# A nanobody on an ankyrin repeat surface

The binder covers a mostly helical patch on ankyrin repeat and SOCS box protein 12-like isoform X3, from Adelges cooleyi. Leucines, an isoleucine, a phenylalanine and a tyrosine lie there alongside charged side chains.

Target sequence, possibly a single domain: MLCNYAEQLEDSICGMSSEVEEICAAASSNGHLECLKYLHENGCPWNETTTLNAVSYGHLECLRYAIQNGCPYDTEKVEIALFEMYAEKK

Starting nanobody: QVQLQESGGGLVQAGGSLRLSCAASGSISSEYVLGWYRQAPGKLRELVAAIEDEILTFYADSVKGRFTISRDNAKNTVYLQMNSLKAEDTAVYYCNANPDFPSDEGDYWGQGTQVTVSS

Predicted starting complex, target first:
């Protein structure tokens, strides 16, 4: 399950380079940390959508991994989203 | 289990500064989200600031630019530096440690320290 998504998507993107960054973003939005790690370690590019998806869907492990490994992010958007999430825990 | 103890509260004049400390009696891993909440009489408890061990800090709009959260993992301690204090900052301040964010199961809370800002 965890690797099926990433492996199947990686095979399909070898012929379609223009939207490959959406694969990391999708793994991040679904909280699939091991898939996100696999994709990044194998050269799948990422952008601010990967970090935004992680925080927007509440997947802090994916967010932390992405930031720690140089994924770009909008500091203000991420901080606002984290604050709202943490504040709701009261 | 982790037990949290706040210190550093007290009475201060508006415009003044205080530094709150929260010491943990157990190991706090770097993955804990540490935070400060406050509750004024008759109001709901609100988040003031929180920190991950990486570069992620987040603040309530009402304290941005005035308060700074930090942590010292070697001392198992989280701090809140409060500058330019205002009367509306008067509250009991509580330390929180969340070992499993985004889950809120297993949060640890301190007993609180009073901060009173006089005009």
């Amino acid at each position: 399950m965890l690797c099926n998504y990433a492996e199947q998507l990686e095979d399909s993107i070898c012929g379609m380079s223009s939207e490959v960054e959406e694969i990391c973003a999708a793994a991040s939005s679904n909280g699939h940390l091991e898939c996100l790690k696999y994709l990044h370690e194998n050269g799948c590019p990422w952008n601010e959508t990967t970090t935004l998806n992680a925080v927007s869907y509440g997947h802090l492990e994916c967010l932390r991994y992405a930031i720690q490994n140089g994924c770009p992010y909008d500091t203000e958007k991420v901080e606002i989203a984290l604050f709202e999430m943490y504040a709701e825990k009261k | 289990q982790v037990q949290l103890q706040e210190s550093g509260g007290g009475l201060v004049q508006a415009g003044g500064s205080l530094r709150l400390s929260c010491a943990a009696s157990g190991s706090i891993s770097s993955e804990y989200v540490l935070g400060w909440y406050r509750q004024a009489p008759g109001k709901l408890r609100e988040l003031v600031a929180a920190i991950e061990d990486e570069i992620l800090t987040f603040y309530a709009d009402s304290v941005k630019g005035r308060f700074t959260i930090s942590r010292d993992n070697a001392k198992n301690t989280v701090y809140l530096q409060m500058n330019s204090l205002k009367a509306e900052d008067t509250a009991v301040y509580y330390c929180n440690a969340n070992p499993d964010f985004p889950s809120d199961e297993g949060d640890y809370w301190g007993q609180g320290t009073q901060v009173t800002v006089s005009s």

Nothing here is measured in a lab: the structures and the effect of every substitution are computed predictions. Each variant is built on the template, the best design so far, and compared with it. Numbering runs sequentially along each chain, not by an antibody scheme, and all substitutions are in the binder.

## The CDR loops around target R64 and Y86

What does V33L + E52Q + Y59V + N98L do? Binder V33 rests on target Y86 and hydrogen-bonds to it through the backbone, while binder E52 forms a salt bridge with target R64. Binder Y59 grazes target F83, and binder N98 grazes target Y86 and K89.

The variant ranks lower, so the starting design remains the template. It cannot be placed reliably on the target. Losing the salt bridge may contribute, but the four effects cannot be separated.

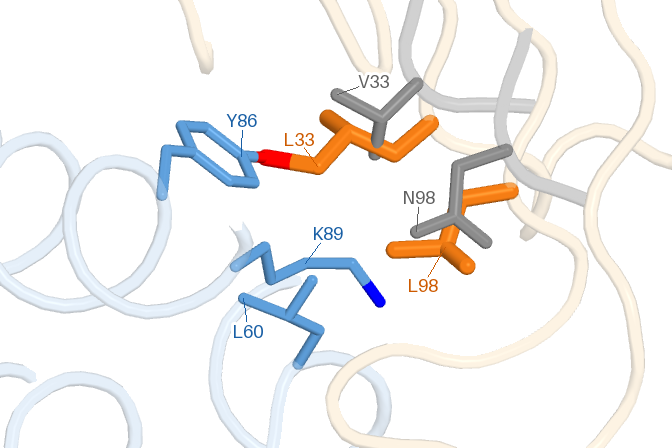
V33L and N98L beside target L60, Y86 and K89, with old side chains gray, new ones orange and target residues blue. Only one of the repeated predictions is pictured each time, with dashes for its possible hydrogen bonds; a bond that most other predictions lack is treated as absent in the text.

How does E31T + V33I + L56D + Y59N fare? Binder L56 lies against target L63, I67 and L82, and binder V33 against target Y86. Binder E31 and Y59 only brush target R64 and F83, respectively.

This combination is predicted to diminish binding and is dropped. Its pose is uncertain, though placing a charged aspartate among three hydrophobic side chains is a plausible cost.

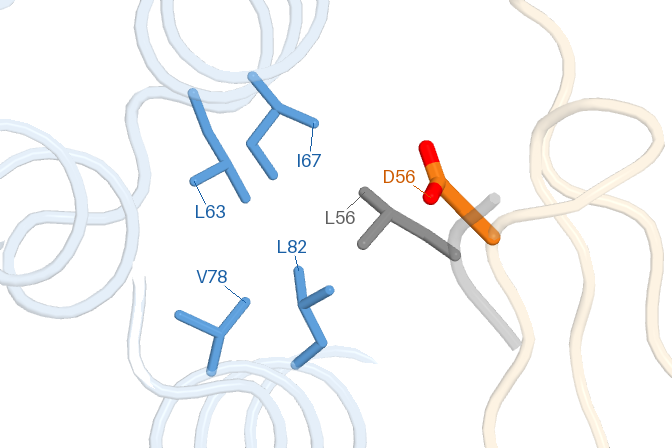
L56D, laid onto the earlier pose, with target L63, I67, V78 and L82.

What about E31I alone? This CDR1 glutamate makes only marginal contact with target R64.

The variant is expected to be a stronger binder and becomes the template. I31 has no steady partner, but its neighbor Y32 now leans on target R64. Target Y86 loses its hydrogen bond with binder V33 and its packing with binder Y37 and A50. These contacts do not clearly explain the gain, which may come from the loop settling differently.

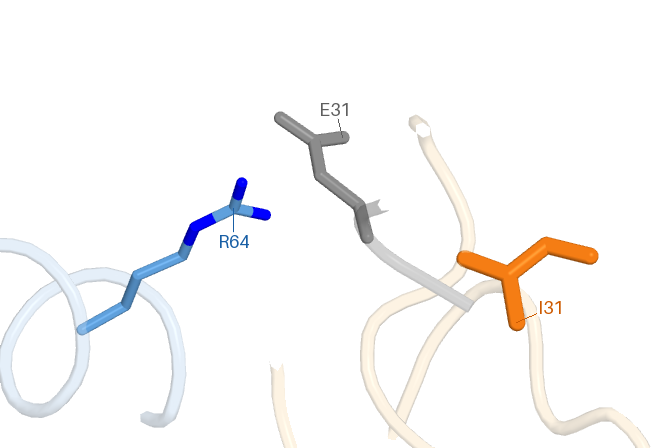
E31I near target R64.

## The patch around target L82, F83 and Y86

What follows from F58L? The ring of binder F58, in CDR2, sits against target E79, L82, F83 and Y86.

Predicted binding is about the same, and the template keeps F58. Leucine reaches the same four residues, although binder L56 loses touch with target L82. A sizeable hydrophobic side chain apparently serves here even without a ring.

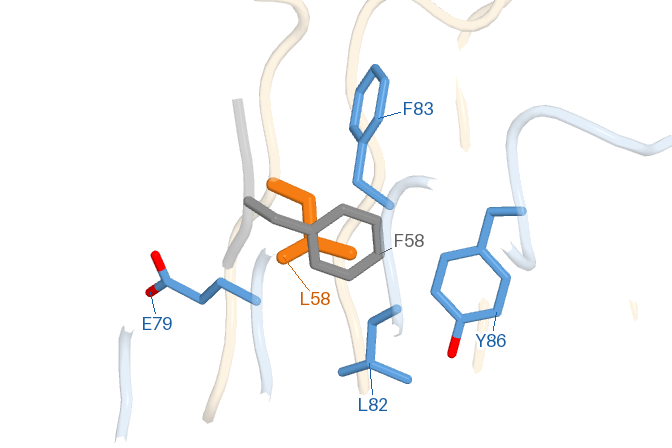
F58L among target E79, L82, F83 and Y86.

How does N96R + F101Y affect CDR3? In the template, binder N96 has no steady contact, while binder F101 touches target L60, M85 and Y86.

The variant ranks about level and is not adopted. R96 skims target Y86 and E88, Y101 holds no lasting contact, and binder D100 gains a salt bridge to target R64. That bridge may offset the lost packing.

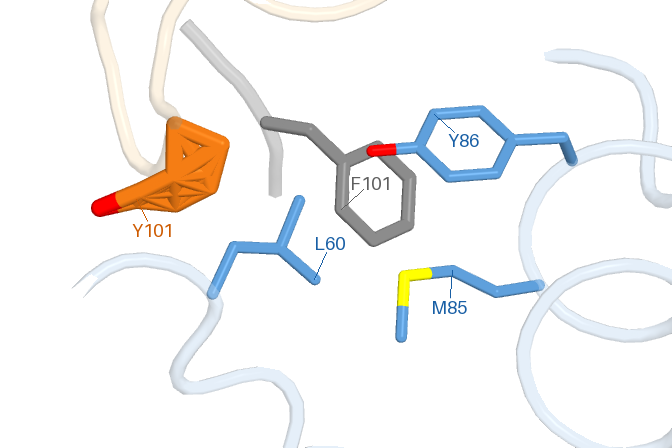
F101Y with target L60, M85 and Y86.

What happens with Y32D + F58H? Binder Y32 leans on target R64, and binder F58 covers the patch around target F83.

The pair is expected to reduce affinity sharply and is discarded. No dependable pose emerges. Both substitutions put smaller, more polar groups where rings provide packing, and either could be responsible.

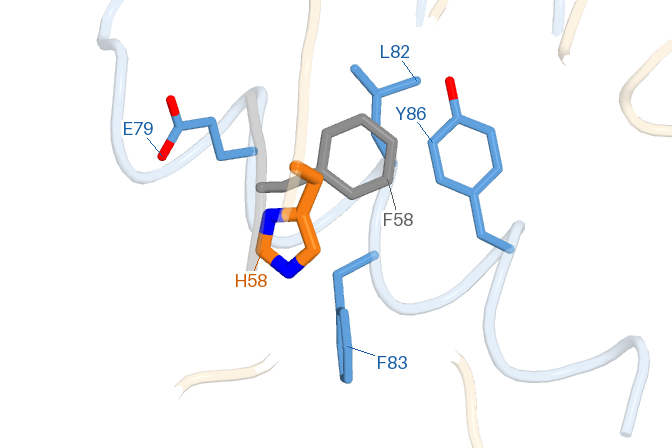
F58H facing target E79, L82, F83 and Y86.

Where does E52T + I55L + F58R + F101Y rank? Binder E52 now only brushes target R64, and binder I55 touches target Q68. Binder F58 and F101 both contact target Y86 and nearby residues.

It ranks lower, leaving the template unchanged. Without a trustworthy pose the cause is open, but a charged arginine may suit the largely hydrophobic site of F58 poorly.

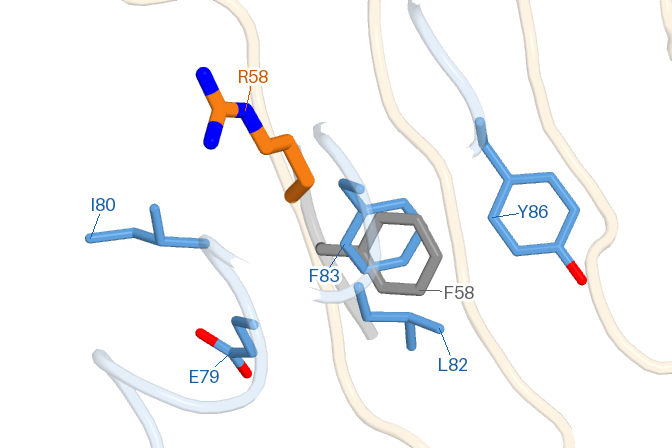
F58R with target E79, I80, L82, F83 and Y86.

What does V33W do on its own? The small valine in CDR1 sits directly against target Y86.

Tryptophan is predicted to destabilize the complex, so valine stays. The new contacts cannot be assigned with confidence, but the space beside target Y86 is probably too tight for a double ring.

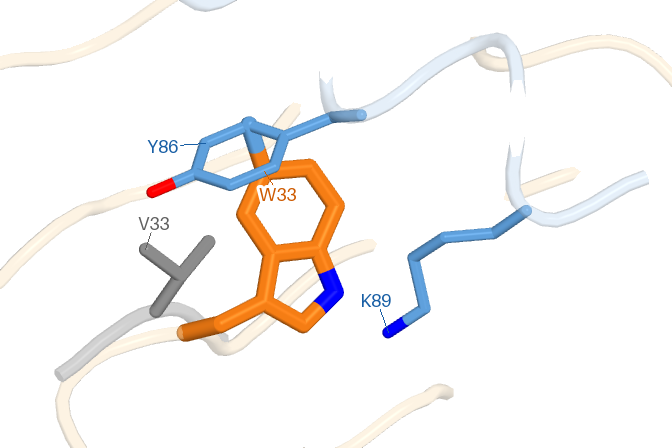
V33W beside target Y86 and K89.

And V33E + F58N + N98M + P102S? Binder V33, F58 and N98 all touch target Y86, while binder P102 just reaches target G58.

This variant is expected to be a much weaker binder and is set aside. Its placement is unresolved. Turning two hydrophobic partners of target Y86 into charged or polar ones is a likely cost, though no single substitution can be blamed.

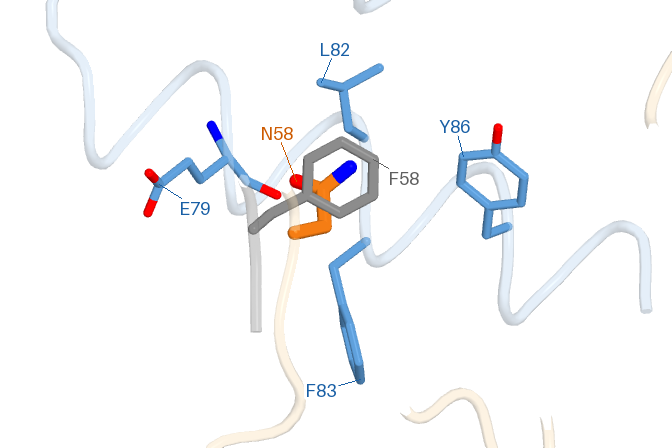
F58N with target E79, L82, F83 and Y86.

## The helix carrying target E61 and R64, and its surroundings

What comes of D100Y + F101S? In CDR3, D100 has no steady partner, and F101 lies against target L60, M85 and Y86.

The pair is predicted to boost binding, and both substitutions enter the template. Y100 packs against target E61 and R64 and hydrogen-bonds to the arginine. S101 makes no steady contact, and binder N98 gains packing with target K89. The tyrosine, offering both a ring and a hydroxyl, may outweigh the lost phenylalanine, but neither substitution is tested alone.

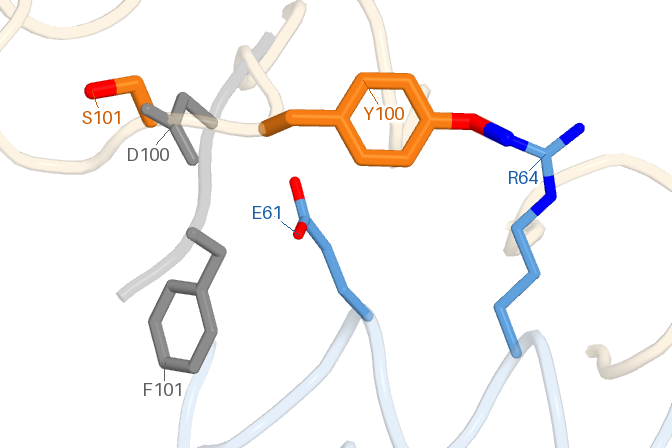
D100Y and F101S near target E61 and R64, with the old binder laid onto the new pose.

How does Y32N + F58G compare? Binder Y32 touches target L60 and R64 and hydrogen-bonds to the backbone of that leucine. Binder F58 still spans target E79, L82, F83 and Y86.

The variant ranks far lower and is not kept. The pose shifts: N32 hydrogen-bonds to target R64, and binder G58 scarcely reaches target E79 and F83. Binder A50 and E52 gain contacts, while binder Y37 and D53 lose some. Glycine probably leaves the hydrophobic patch uncovered, although removing the Y32 ring may also matter.

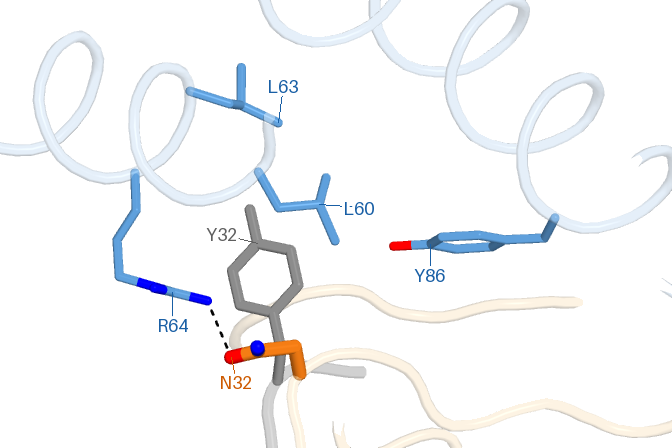
Y32N with target L60, L63, R64 and Y86.

What is the effect of E54D + G106Y? Neither E54 in CDR2 nor G106 in CDR3 holds a steady contact with the target.

Expected affinity hardly moves, and the template stands. The new side chains also find no partner, which probably explains the result.

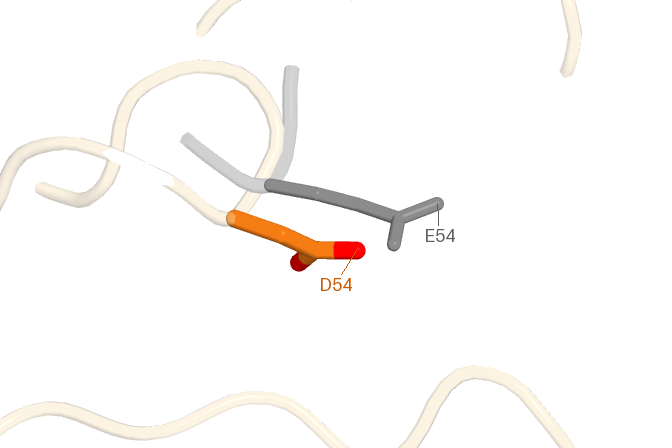
E54D, with no target residue close enough to be drawn.

What does E52L change? This CDR2 glutamate makes only glancing contact with target R64.

Leucine is predicted to stabilize the complex and is carried forward. It packs against target L63. Binder I55 gains contact with target R64 and Q68, and binder Y100 with target L60, while binder Y32, Y37 and L56 give up some packing. A hydrophobic group seems more useful here than a loosely paired charge.

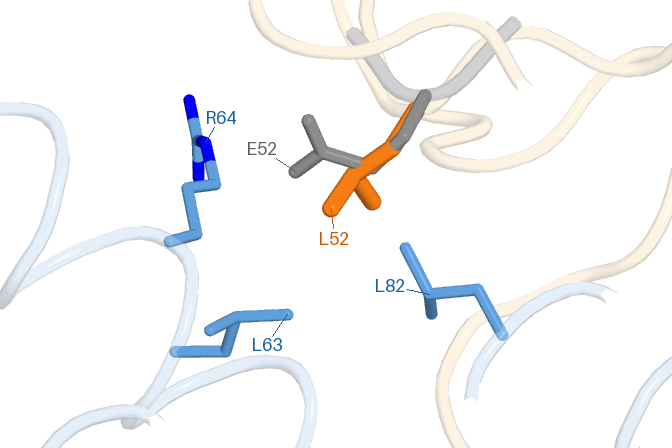
E52L among target L63, R64 and L82.

## From target K89 across to I67 and L82

What does N98D do by itself? Binder N98 rests on target Y86 and hydrogen-bonds to target K89.

The ranking is essentially unchanged, so the template is too. D98 keeps the packing, hydrogen-bonds to target Y86 and forms a salt bridge with target K89, and binder Y32 and Y100 also gain contacts. The cost of drawing charged groups out of water may cancel the benefit.

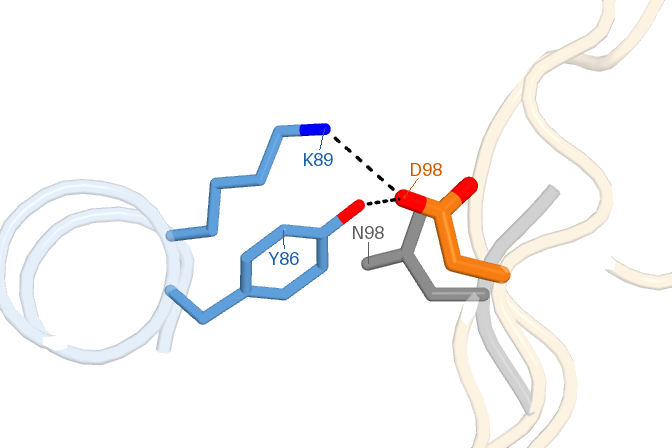
N98D beside target Y86 and K89.

How does S30G + E54D + L56I + N98D fare? Binder S30 and E54 lack steady contacts, binder L56 touches target I67 and Y73, and binder N98 meets target Y86 and K89.

The set is expected to enhance affinity and becomes the template. G30 grazes target R64, D54 stays free, and I56 packs against target I67 and L82. D98 remains on target Y86 and pairs with both target K89 and K90. Binder I31 now touches target E61 and R64, and binder Y100 hydrogen-bonds to that glutamate. Since N98D alone is neutral, the gain presumably needs another of these substitutions or their combination.

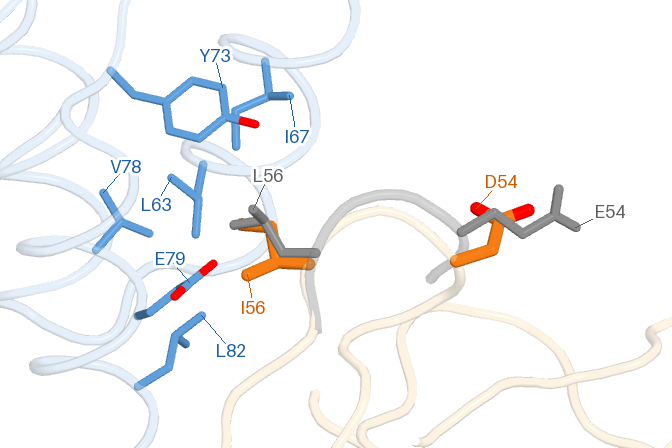
L56I and E54D with target L63, I67, Y73, V78, E79 and L82.

What results from D53K + T57Q + F58I + Y100I? Binder D53 forms a salt bridge with target R64, binder T57 brushes target E79, and binder F58 covers its usual patch. Binder Y100 lies along target H59, L60 and E61, hydrogen-bonding to E61 and the backbone of target G58.

These substitutions are predicted to diminish binding greatly, and none is kept. K53 touches target R64 without a salt bridge, and Q57 still brushes target E79. I58 misses target Y86, I100 retains only target L60, and binder I31 loses target E61 and R64. Like charges side by side and the loss of two rings could all contribute.

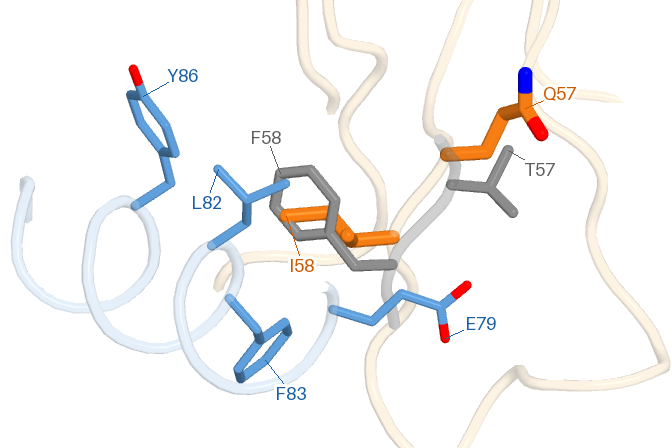
F58I and T57Q with target E79, L82, F83 and Y86.

## The whole interface

The best design carries S30G + E31I + E52L + E54D + L56I + N98D + D100Y + F101S. It ranks far higher than the start, and its interface is predicted with confidence.

Final sequence: QVQLQESGGGLVQAGGSLRLSCAASGSISGIYVLGWYRQAPGKLRELVAAILDDIITFYADSVKGRFTISRDNAKNTVYLQMNSLKAEDTAVYYCNADPYSPSDEGDYWGQGTQVTVSS

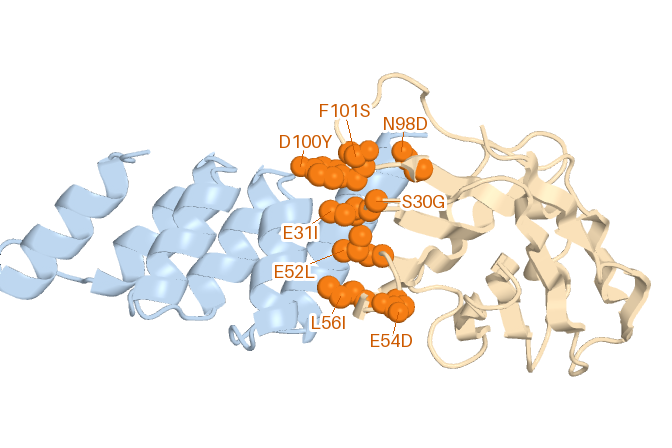
The final complex, with the target pale blue, the binder pale orange and side chains that differ from the start as orange spheres.

The predictions favor hydrophobic cover over target L82, F83 and Y86. The binder supplies it with phenylalanine at 58, where leucine does about as well, a compact valine at 33, and framework L47 and A60. Along the target helix from L60 to I67, they favor aliphatic side chains at binder 31, 52, 55 and 56, and a tyrosine at 100, introduced with serine at 101, that both packs and hydrogen-bonds.

Acidic side chains fit where they meet a positive partner: binder D53 with target R64, binder D98 with target K89 and K90, and binder D107 with target K90. Framework Y37 and W109 also lie against that last lysine. An added salt bridge alone, however, need not improve predicted binding.

The predictions argue against tryptophan at binder 33. They also caution against polar or charged residues or glycine at 58, aspartate at 56, small polar residues at 32 and lysine at 53, though that evidence comes only from combined substitutions.